Substitutions in an antibody Fv directed at a Granulicella DUF3592 domain-containing protein

Target sequence: MNQPRIRCMSFLFGGISKAMRRRKREQKLAAAVQWPTATAKLLKGVLVDKDELAEGTLAQDRQIEFPYYFSLEEGFFSGYVRSTACSEGEARRLEKQVPEGTEVTVRYNPANPDEGCVLVRDNPGLMFGVWEG

Starting Fv sequence: VH: QVQLQQSGAELVRPGASVTLSCKASGYTLNSNYLHWVKQTPVHGLEWIGTIVFKFSAAAYNQKFKGKAILTAGKSSSTAYMELRSLTSEDSAVYYCTGFRLNSSYWGQGTLVTVSA VL: DVVMTQTPLSLPVSLGDQASISCRSSQSLSSSNGKNLVHWYLQKPGQSPNLLIYKGSTRASGVPDRFSGSGSGTDFTLKISRVEAEDLGVYFCSQMLQFPITFGGGTKLEIK

Predicted starting complex, target first:
């Protein structure tokens, strides 16, 4: 009986962790609308497990993650963009079909340009669905 | 201050491979990029690629894809470049360098000599 | 690729002369705020390249004010108002606006 509260607190910490990550994502996206833009180039995509905040069916348990890089007058900077949730097959198809060097419009924090995101609204012709995260 | 210390000179045969290293001090792996640059009298300075420590990912000059493989040791703050299937055209001085912000820092260079 | 064309390849001078080195890019290197992603390096004999000028016109820390950079678009110039013995070596321009990163072919500043 002395341990049930500890196990309940573990479940609460798990829920708190997800809620905190969702809040942090929402805050970042709200700030990013105000950030300047740059043109970045994609590196080779990497298959990753779906983020718990990304919506998808049971079969859509993956995302493809593309690191990107860009230049500002301050130098070389990087970040990443993930697809919407997809199957492994979909992700591997995107890996083959999205060439290294594909351009994307990115938003970057001018105080720390290694902090950035890719918004759907900035990239209407992109070859894959963007998960804003 | 940032210091980049490169591995020593290499004398190697055609067809072999060699791995060069570049150890950074004053860096964290999560915040830094290291570039590799080849220098020859004929071609001058050529960017080979960039290792991005945060993502364990490398951007390559297309000319050097397949020739060079860039990796990193996260705990050791060390970048590695493997040069494969060596020929006399791979004989050069190879630098690691950081081109960030209002500064640059270069390793001392590693001479690779490919000789039959 | 952005081709960086340096001229001259060799620049013989007497000490105290003014020197001028040209770098021309195959594409514009201007940023959105008017700054250029062109850098200038000096490689002294037996040394690694050292940064002199970054973003077209800004001197790196410790670089004397006799070094100045200018230009825009596709045409860039490094000037040395009075050459000193410590200025001898090979000068390179470099661009980072587009990948691959590319360098000029070098200009050897040497005594007549």
């Amino acid at each position: 009986m002395n341990q049930p509260r500890i196990r309940c607190m573990s479940f609460l910490f798990g829920g708190i962790s997800k809620a905190m990550r969702r809040r942090k994502r929402e805050q970042k996206l709200a700030a990013a609308v105000q950030w300047p833009t740059a043109t970045a180039k994609l590196l080779k995509g990497v298959l990753v497990d779906k983020d718990e905040l990304a919506e998808g069916t049971l079969a859509q348990d993956r995302q493809i993650e593309f690191p990107y890089y860009f230049s500002l007058e301050e130098g070389f900077f990087s970040g990443y963009v993930r697809s919407t949730a997809c199957s492994e097959g979909e992700a591997r198809r995107l890996e083959k079909q999205v060439p290294e060097g594909t351009e994307v419009t990115v938003r970057y924090n001018p105080a720390n340009p290694d902090e950035g995101c890719v918004l759907v609204r900035d990239n209407p012709g992109l070859m894959f669905g963007v998960w804003e995260g | 201050q940032v210091q980049l210390q490169q591995s020593g000179a290499e004398l190697v045969r055609p067809g072999a491979s060699v791995t060069l290293s570049c150890k950074a001090s004053g860096y964290t792996l999560n915040s830094n990029y290291l570039h590799w640059v080849k220098q020859t009298p004929v071609h001058g300075l050529e960017w080979i690629g960039t290792i991005v420590f945060k993502f364990s990912a490398a951007a390559y000059n297309q000319k050097f894809k397949g020739k060079a493989i860039l990796t990193a040791g996260k705990s050791s703050s060390t970048a590695y470049m493997e040069l494969r299937s060596l020929t006399s055209e791979d004989s050069a001085v190879y630098y690691c360098t950081g081109f960030r912000l209002n500064s640059s820092y270069w390793g001392q260079g590693t001479l690779v000599t490919v000789s039959a | 690729d952005v081709v960086m064309t340096q001229t001259p390849l060799s620049l013989p001078v007497s000490l105290g002369d003014q020197a001028s080195i040209s770098c021309r890019s195959s594409q514009s290197l201007s940023s959105s705020n008017g700054k250029n992603l062109v850098h200038w390096y000096l490689q002294k004999p037996g040394q690694s390249p050292n940064l002199l000028i970054y973003k077209g016109s800004t001197r790196a820390s410790g670089v004397p004010d006799r070094f100045s950079g200018s230009g825009s678009g596709t045409d860039f110039t490094l000037k040395i108002s009075r050459v000193e013995a410590e200025d001898l070596g090979v000068y390179f321009c470099s661009q980072m606006l587009q990948f691959p990163i590319t360098f000029g072919g070098g200009t050897k500043l040497e005594i007549k």

The site is built around two target strands, which carry Pro67, Tyr69 and Ser71 on one side and Phe76 through Tyr80 on the other. The loop joining them presents the acidic pair Glu73 and Glu74, and Asp114 lies nearby. The starting heavy chain lies mainly over the strands, while the light chain meets the acidic loop, Tyr69 and Phe76. Residues are numbered sequentially along each chain, not by an antibody convention.

All structures and outcomes here are computed predictions, plausible but untested by experiment. Each trial is compared with the parent sequence, the best design up to that point.

Trial 1. With heavy-chain Leu101→Ile + light-chain Lys55→Asn + light-chain Leu97→Ser, the modelled interface deteriorates. Ile101 lies against target Glu73, Glu74 and Gly75 but lacks leucine's backbone hydrogen bond to Glu74. Lys55 packs against both glutamates and bonds to the Glu73 backbone, whereas the shorter, neutral Asn55 only grazes Glu73. Ser97 gains a backbone hydrogen bond to target Ser71. A weaker hold on the acidic loop is a plausible cause, though the three effects cannot be separated.

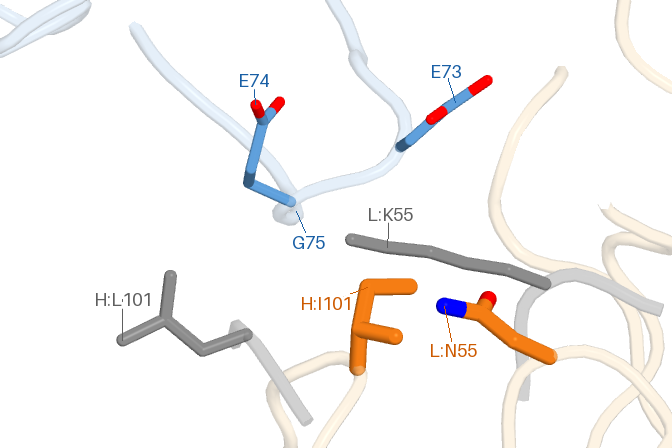
Heavy-chain Leu101→Ile and light-chain Lys55→Asn beside target Glu73, Glu74 and Gly75, with old side chains gray, new ones orange and target residues blue. These views use one predicted model apiece and draw its polar contacts as dashes; a bond that most other predictions lack is treated as absent in the text.

Trial 2. Heavy-chain Tyr33→Phe improves the modelled interface greatly. In CDR-H1, tyrosine packs against target Phe76, Phe77 and Ser78 and hydrogen-bonds to Ser78 and Asp114. Phenylalanine gives up those bonds, keeps the packing and also reaches Tyr69. A partly buried hydroxyl must repay the cost of leaving water, and removing this one probably lets the ring settle better among the target's aromatic residues. The substitution enters the parent sequence.

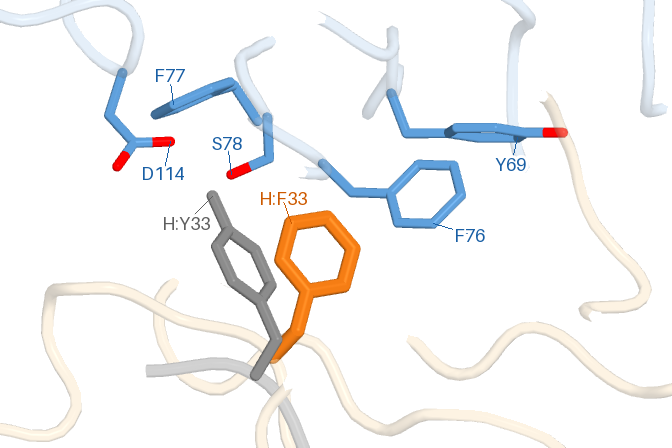
Heavy-chain Tyr33→Phe with target Tyr69, Phe76, Phe77, Ser78 and Asp114.

Trial 3. The pair heavy-chain Lys54→Arg + light-chain Phe99→Leu improves the modelled interface. Lys54, in CDR-H2, scarcely meets target Asp114, but arginine, with its longer reach and several donor groups, hydrogen-bonds to the backbones of Ser78 and Asp114. In CDR-L3, Leu99 preserves phenylalanine's packing on target Tyr69 and Phe76, although a backbone hydrogen bond to Tyr69 disappears. The new arginine bonds offer an explanation, but neither substitution is tested alone. Both are carried forward.

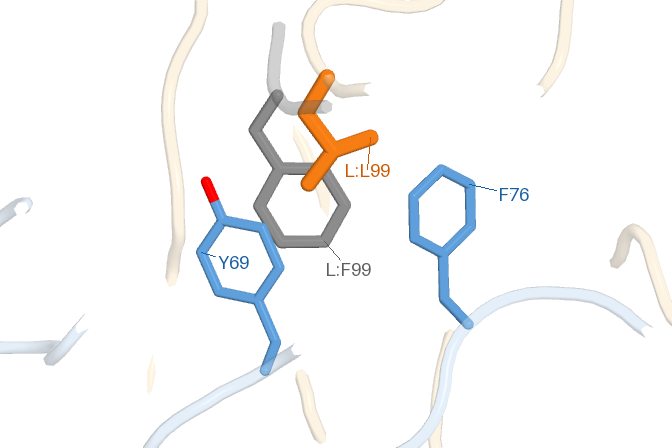
Light-chain Phe99→Leu with target Tyr69 and Phe76.

Trial 4. Heavy-chain Leu101→Tyr + light-chain Asn33→Arg + light-chain Gln98→Glu leaves the modelled interface about the same. Tyr101 still packs on target Glu74 but loses the backbone hydrogen bond. Arg33 rests on Glu73, which asparagine hardly reaches, yet forms no salt bridge. Position 98 only brushes target Phe76 with either residue. Gains and losses may cancel, and the parent sequence stands.

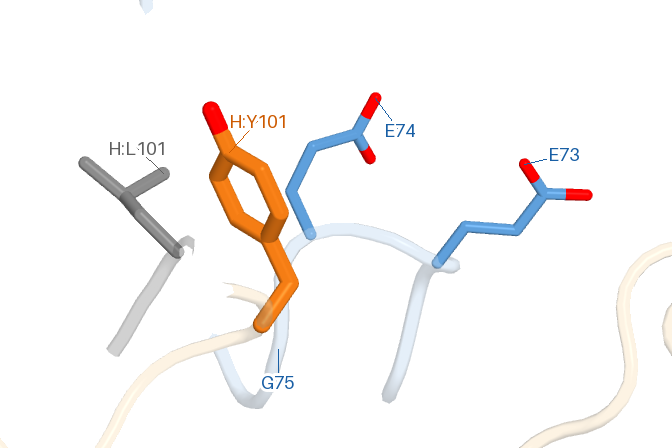
Heavy-chain Leu101→Tyr with target Glu73, Glu74 and Gly75.

Trial 5. When heavy-chain Phe55→Leu + Leu101→Tyr is introduced, the modelled interface deteriorates. Phe55, in CDR-H2, spans target Pro67, Ser78, Gly79 and Tyr80, while leucine covers only Ser78 and Gly79. Tyr101 packs on Glu73 and Glu74, again without the backbone bond. Either loss could contribute, and a new salt bridge from heavy-chain Arg54 to target Asp114 does not make up the difference.

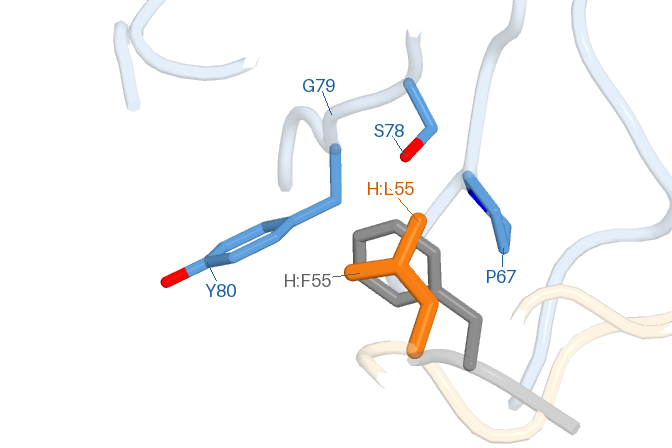
Heavy-chain Phe55→Leu with target Pro67, Ser78, Gly79 and Tyr80.

Trial 6. Heavy-chain Ala58→Trp + heavy-chain Arg100→Ser + light-chain Leu97→Ile also causes the modelled interface to deteriorate. Trp58, despite its bulk, stays as marginal to target Leu43 as alanine, and Ile97 keeps the backbone hydrogen bond to Ser71. Ser100, however, cannot replace the salt bridge from Arg100 to target Asp114, and neighboring Leu101 loses its backbone bond to Glu74. These CDR-H3 losses are the likeliest cause, even though heavy-chain Arg54 now pairs with Asp114.

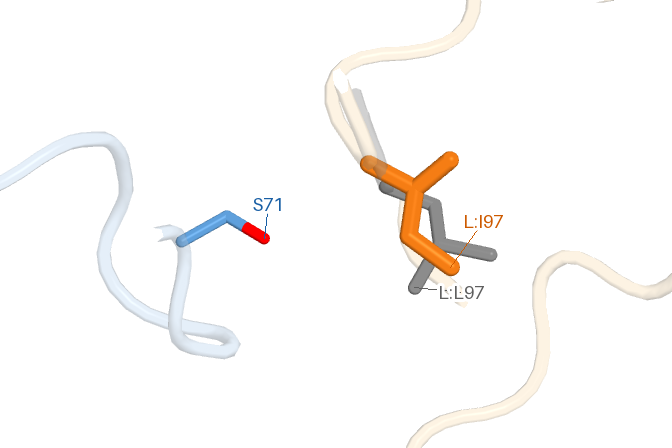
Light-chain Leu97→Ile with target Ser71.

Trial 7. Under heavy-chain Phe55→Leu alone, the modelled interface deteriorates. Leucine contacts target Pro67 and Gly79 but lets go of Ser78 and Tyr80, and the bond from heavy-chain Leu101 to target Glu74 is lost as well. Glycine has no side chain, so the strand at Gly79 probably offers a flat surface that a ring covers better than a branched aliphatic group.

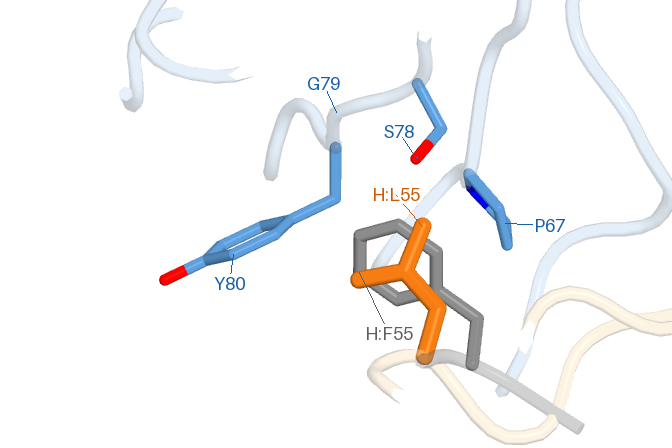
Heavy-chain Phe55→Leu with target Pro67, Ser78, Gly79 and Tyr80.

Trial 8. Light-chain Ser32→Gln makes no appreciable difference to the modelled interface. Serine, in CDR-L1, has no lasting contact with the target. The longer glutamine reaches Ala38 and Thr39 and hydrogen-bonds to the Thr39 backbone. Such peripheral contacts may be worth little because water serves these groups nearly as well. The substitution is not retained.

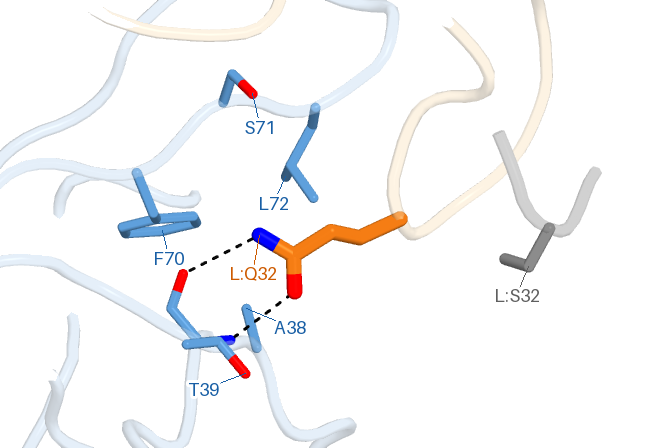
Light-chain Ser32→Gln, with the old binder laid onto the new pose, beside target Ala38, Thr39, Phe70, Ser71 and Leu72.

Trial 9. Combining heavy-chain Phe55→Leu + light-chain Ser32→Gln leaves the modelled interface roughly level with that of the parent sequence. Leu55 retains only target Gly79, while Gln32 again reaches Ala38 and Thr39. Elsewhere, heavy-chain His35 gains packing on target Phe76, Arg100 packs on Phe77, and Arg54 forms a salt bridge with Asp114. These additions may offset the missing ring, although the contacts do not explain why glutamine would help here and not alone. Neither substitution is kept.

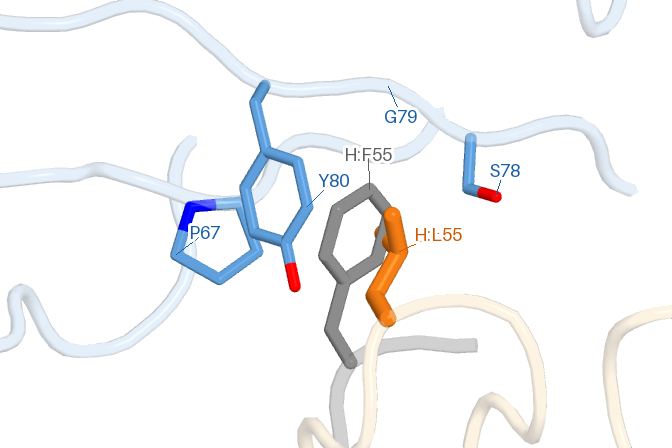
Heavy-chain Phe55→Leu with target Pro67, Ser78, Gly79 and Tyr80.

Trial 10. The modelled interface deteriorates with heavy-chain Leu34→Ile + Phe55→Leu. Position 34 makes no sustained target contact as either residue, and Leu55 again holds only Gly79. The lost coverage of Pro67, Ser78 and Tyr80 seems the main cause, in keeping with trial 7.

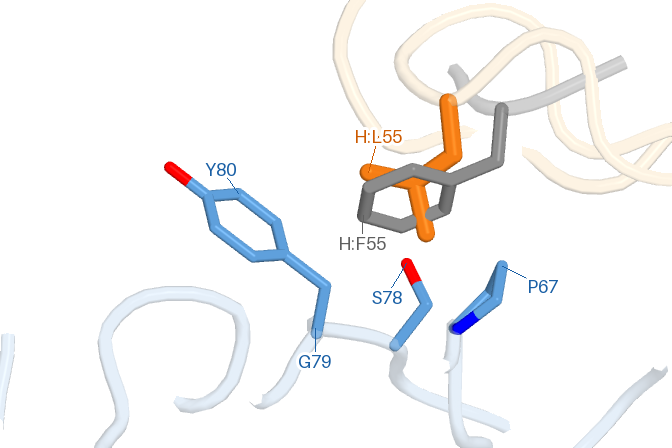
Heavy-chain Phe55→Leu with target Pro67, Ser78, Gly79 and Tyr80.

Trial 11. With heavy-chain Leu101→Tyr + heavy-chain Asn102→Phe + light-chain Asn33→Arg, the modelled interface improves. Tyr101 this time keeps the backbone hydrogen bond and packing at target Glu74, and extends to Phe77. Asn102 has no stable contact, whereas Phe102 lies against Glu73 and Glu74, whose methylene groups can support a ring. Arg33 goes beyond asparagine's slight contact to form salt bridges with both glutamates. Since Tyr101 and Arg33 bring no gain in trial 4, Phe102 may help organize the loop contacts, but that trial also carries light-chain Glu98, so the credit remains uncertain. All three join the parent sequence.

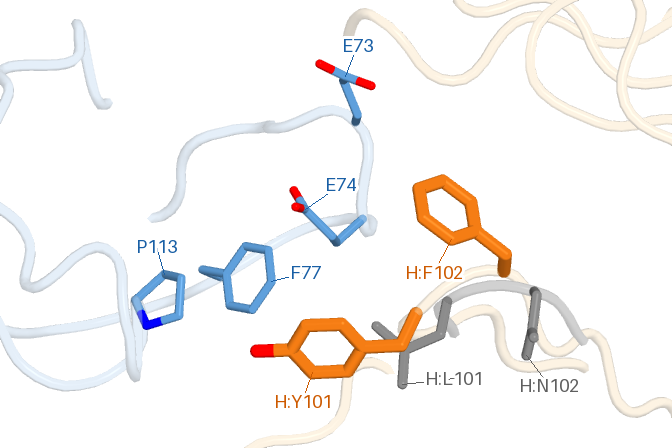
Heavy-chain Leu101→Tyr and Asn102→Phe with target Glu73, Glu74, Phe77 and Pro113.

Trial 12. Heavy-chain Phe55→Leu + light-chain Met96→Gly makes the modelled interface deteriorate. Leu55 keeps only target Pro67. Met96 has just glancing contacts with Ser71 and Phe76, and glycine retains the latter. In the heavy chain, Tyr101 also loses its Glu74 bond and Phe77 packing, and Phe102 leaves Glu73. The smaller side chains may loosen the fit more widely, though their separate shares are unknown.

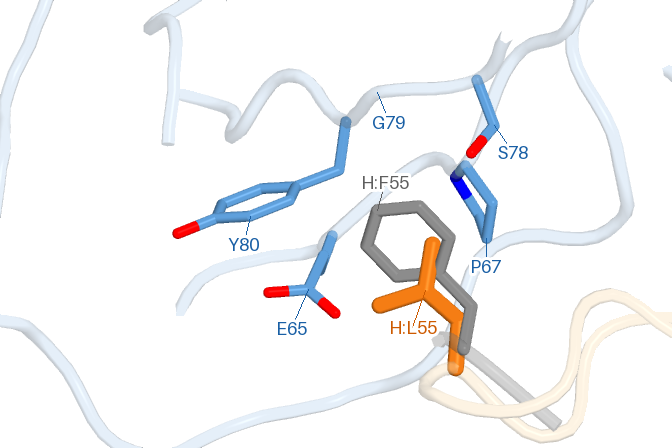
Heavy-chain Phe55→Leu with target Glu65, Pro67, Ser78, Gly79 and Tyr80.

Trial 13. After heavy-chain Phe102→Tyr, the modelled interface is essentially unchanged. Both rings pack on target Glu73 and Glu74, and the hydroxyl finds no new bond to the target. Unlike the hydroxyl at heavy-chain position 33, it appears harmless, perhaps because it remains in water. The parent sequence keeps phenylalanine.

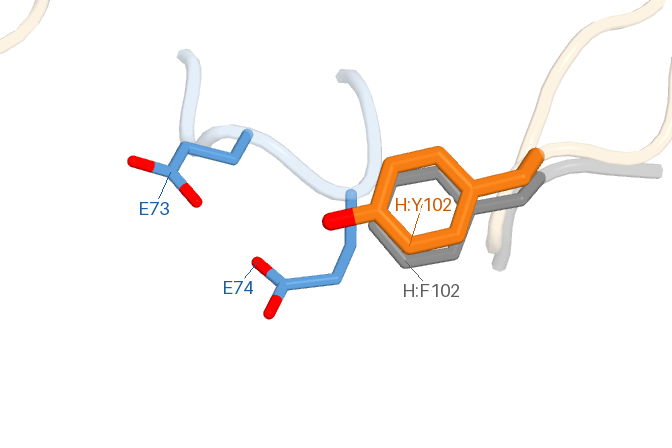
Heavy-chain Phe102→Tyr with target Glu73 and Glu74.

Trial 14. On substituting heavy-chain Phe102→Trp + light-chain Leu99→Val, the modelled interface deteriorates. Tryptophan loses target Glu73 and only skims Glu74, suggesting that its larger ring system fits poorly. The shorter valine keeps Tyr69 but no longer reaches Phe76. Either could be responsible, and new peripheral contacts, including a salt bridge from heavy-chain Lys65 to target Glu100, do not compensate.

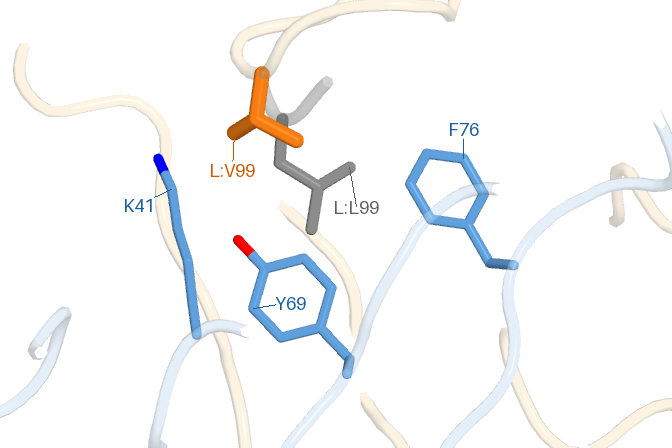
Light-chain Leu99→Val with target Lys41, Tyr69 and Phe76.

The best design is that of trial 11, whose interface is confidently modelled and greatly improved over the start. It carries heavy-chain Tyr33→Phe + Lys54→Arg + Leu101→Tyr + Asn102→Phe and light-chain Asn33→Arg + Phe99→Leu.

Final Fv sequence: VH: QVQLQQSGAELVRPGASVTLSCKASGYTLNSNFLHWVKQTPVHGLEWIGTIVFRFSAAAYNQKFKGKAILTAGKSSSTAYMELRSLTSEDSAVYYCTGFRYFSSYWGQGTLVTVSA VL: DVVMTQTPLSLPVSLGDQASISCRSSQSLSSSRGKNLVHWYLQKPGQSPNLLIYKGSTRASGVPDRFSGSGSGTDFTLKISRVEAEDLGVYFCSQMLQLPITFGGGTKLEIK

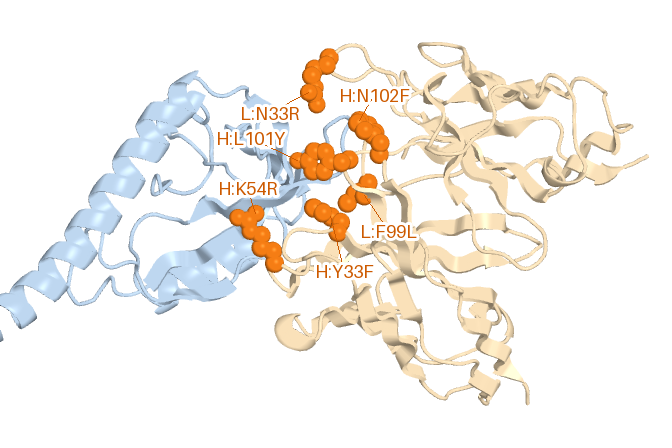
The final complex, with the target pale blue, the binder pale orange and side chains that differ from the start shown as orange spheres.

For this target, the predictions favor nonpolar packing on the strands, flanked by positive charge. Heavy-chain position 33 is best served by phenylalanine against target Tyr69, Phe76, Phe77 and Ser78, and position 55 by a ring spanning Pro67 and Ser78 through Tyr80. At light-chain position 99, leucine is long enough to reach both Tyr69 and Phe76. At the acidic loop, the favored combination is heavy-chain Tyr101 with its backbone bond to Glu74, phenylalanine or tyrosine at heavy-chain 102, and light-chain Arg33 and Lys55 as salt-bridge partners. Heavy-chain Arg54 and Arg100 engage target Asp114.

The predictions most directly disfavor tyrosine at heavy-chain 33 and leucine at heavy-chain 55. On weaker evidence, drawn from combined substitutions, they argue against removing the charge at heavy-chain 100 or light-chain 55, placing tryptophan at heavy-chain 102, or shortening light-chain 99 to valine.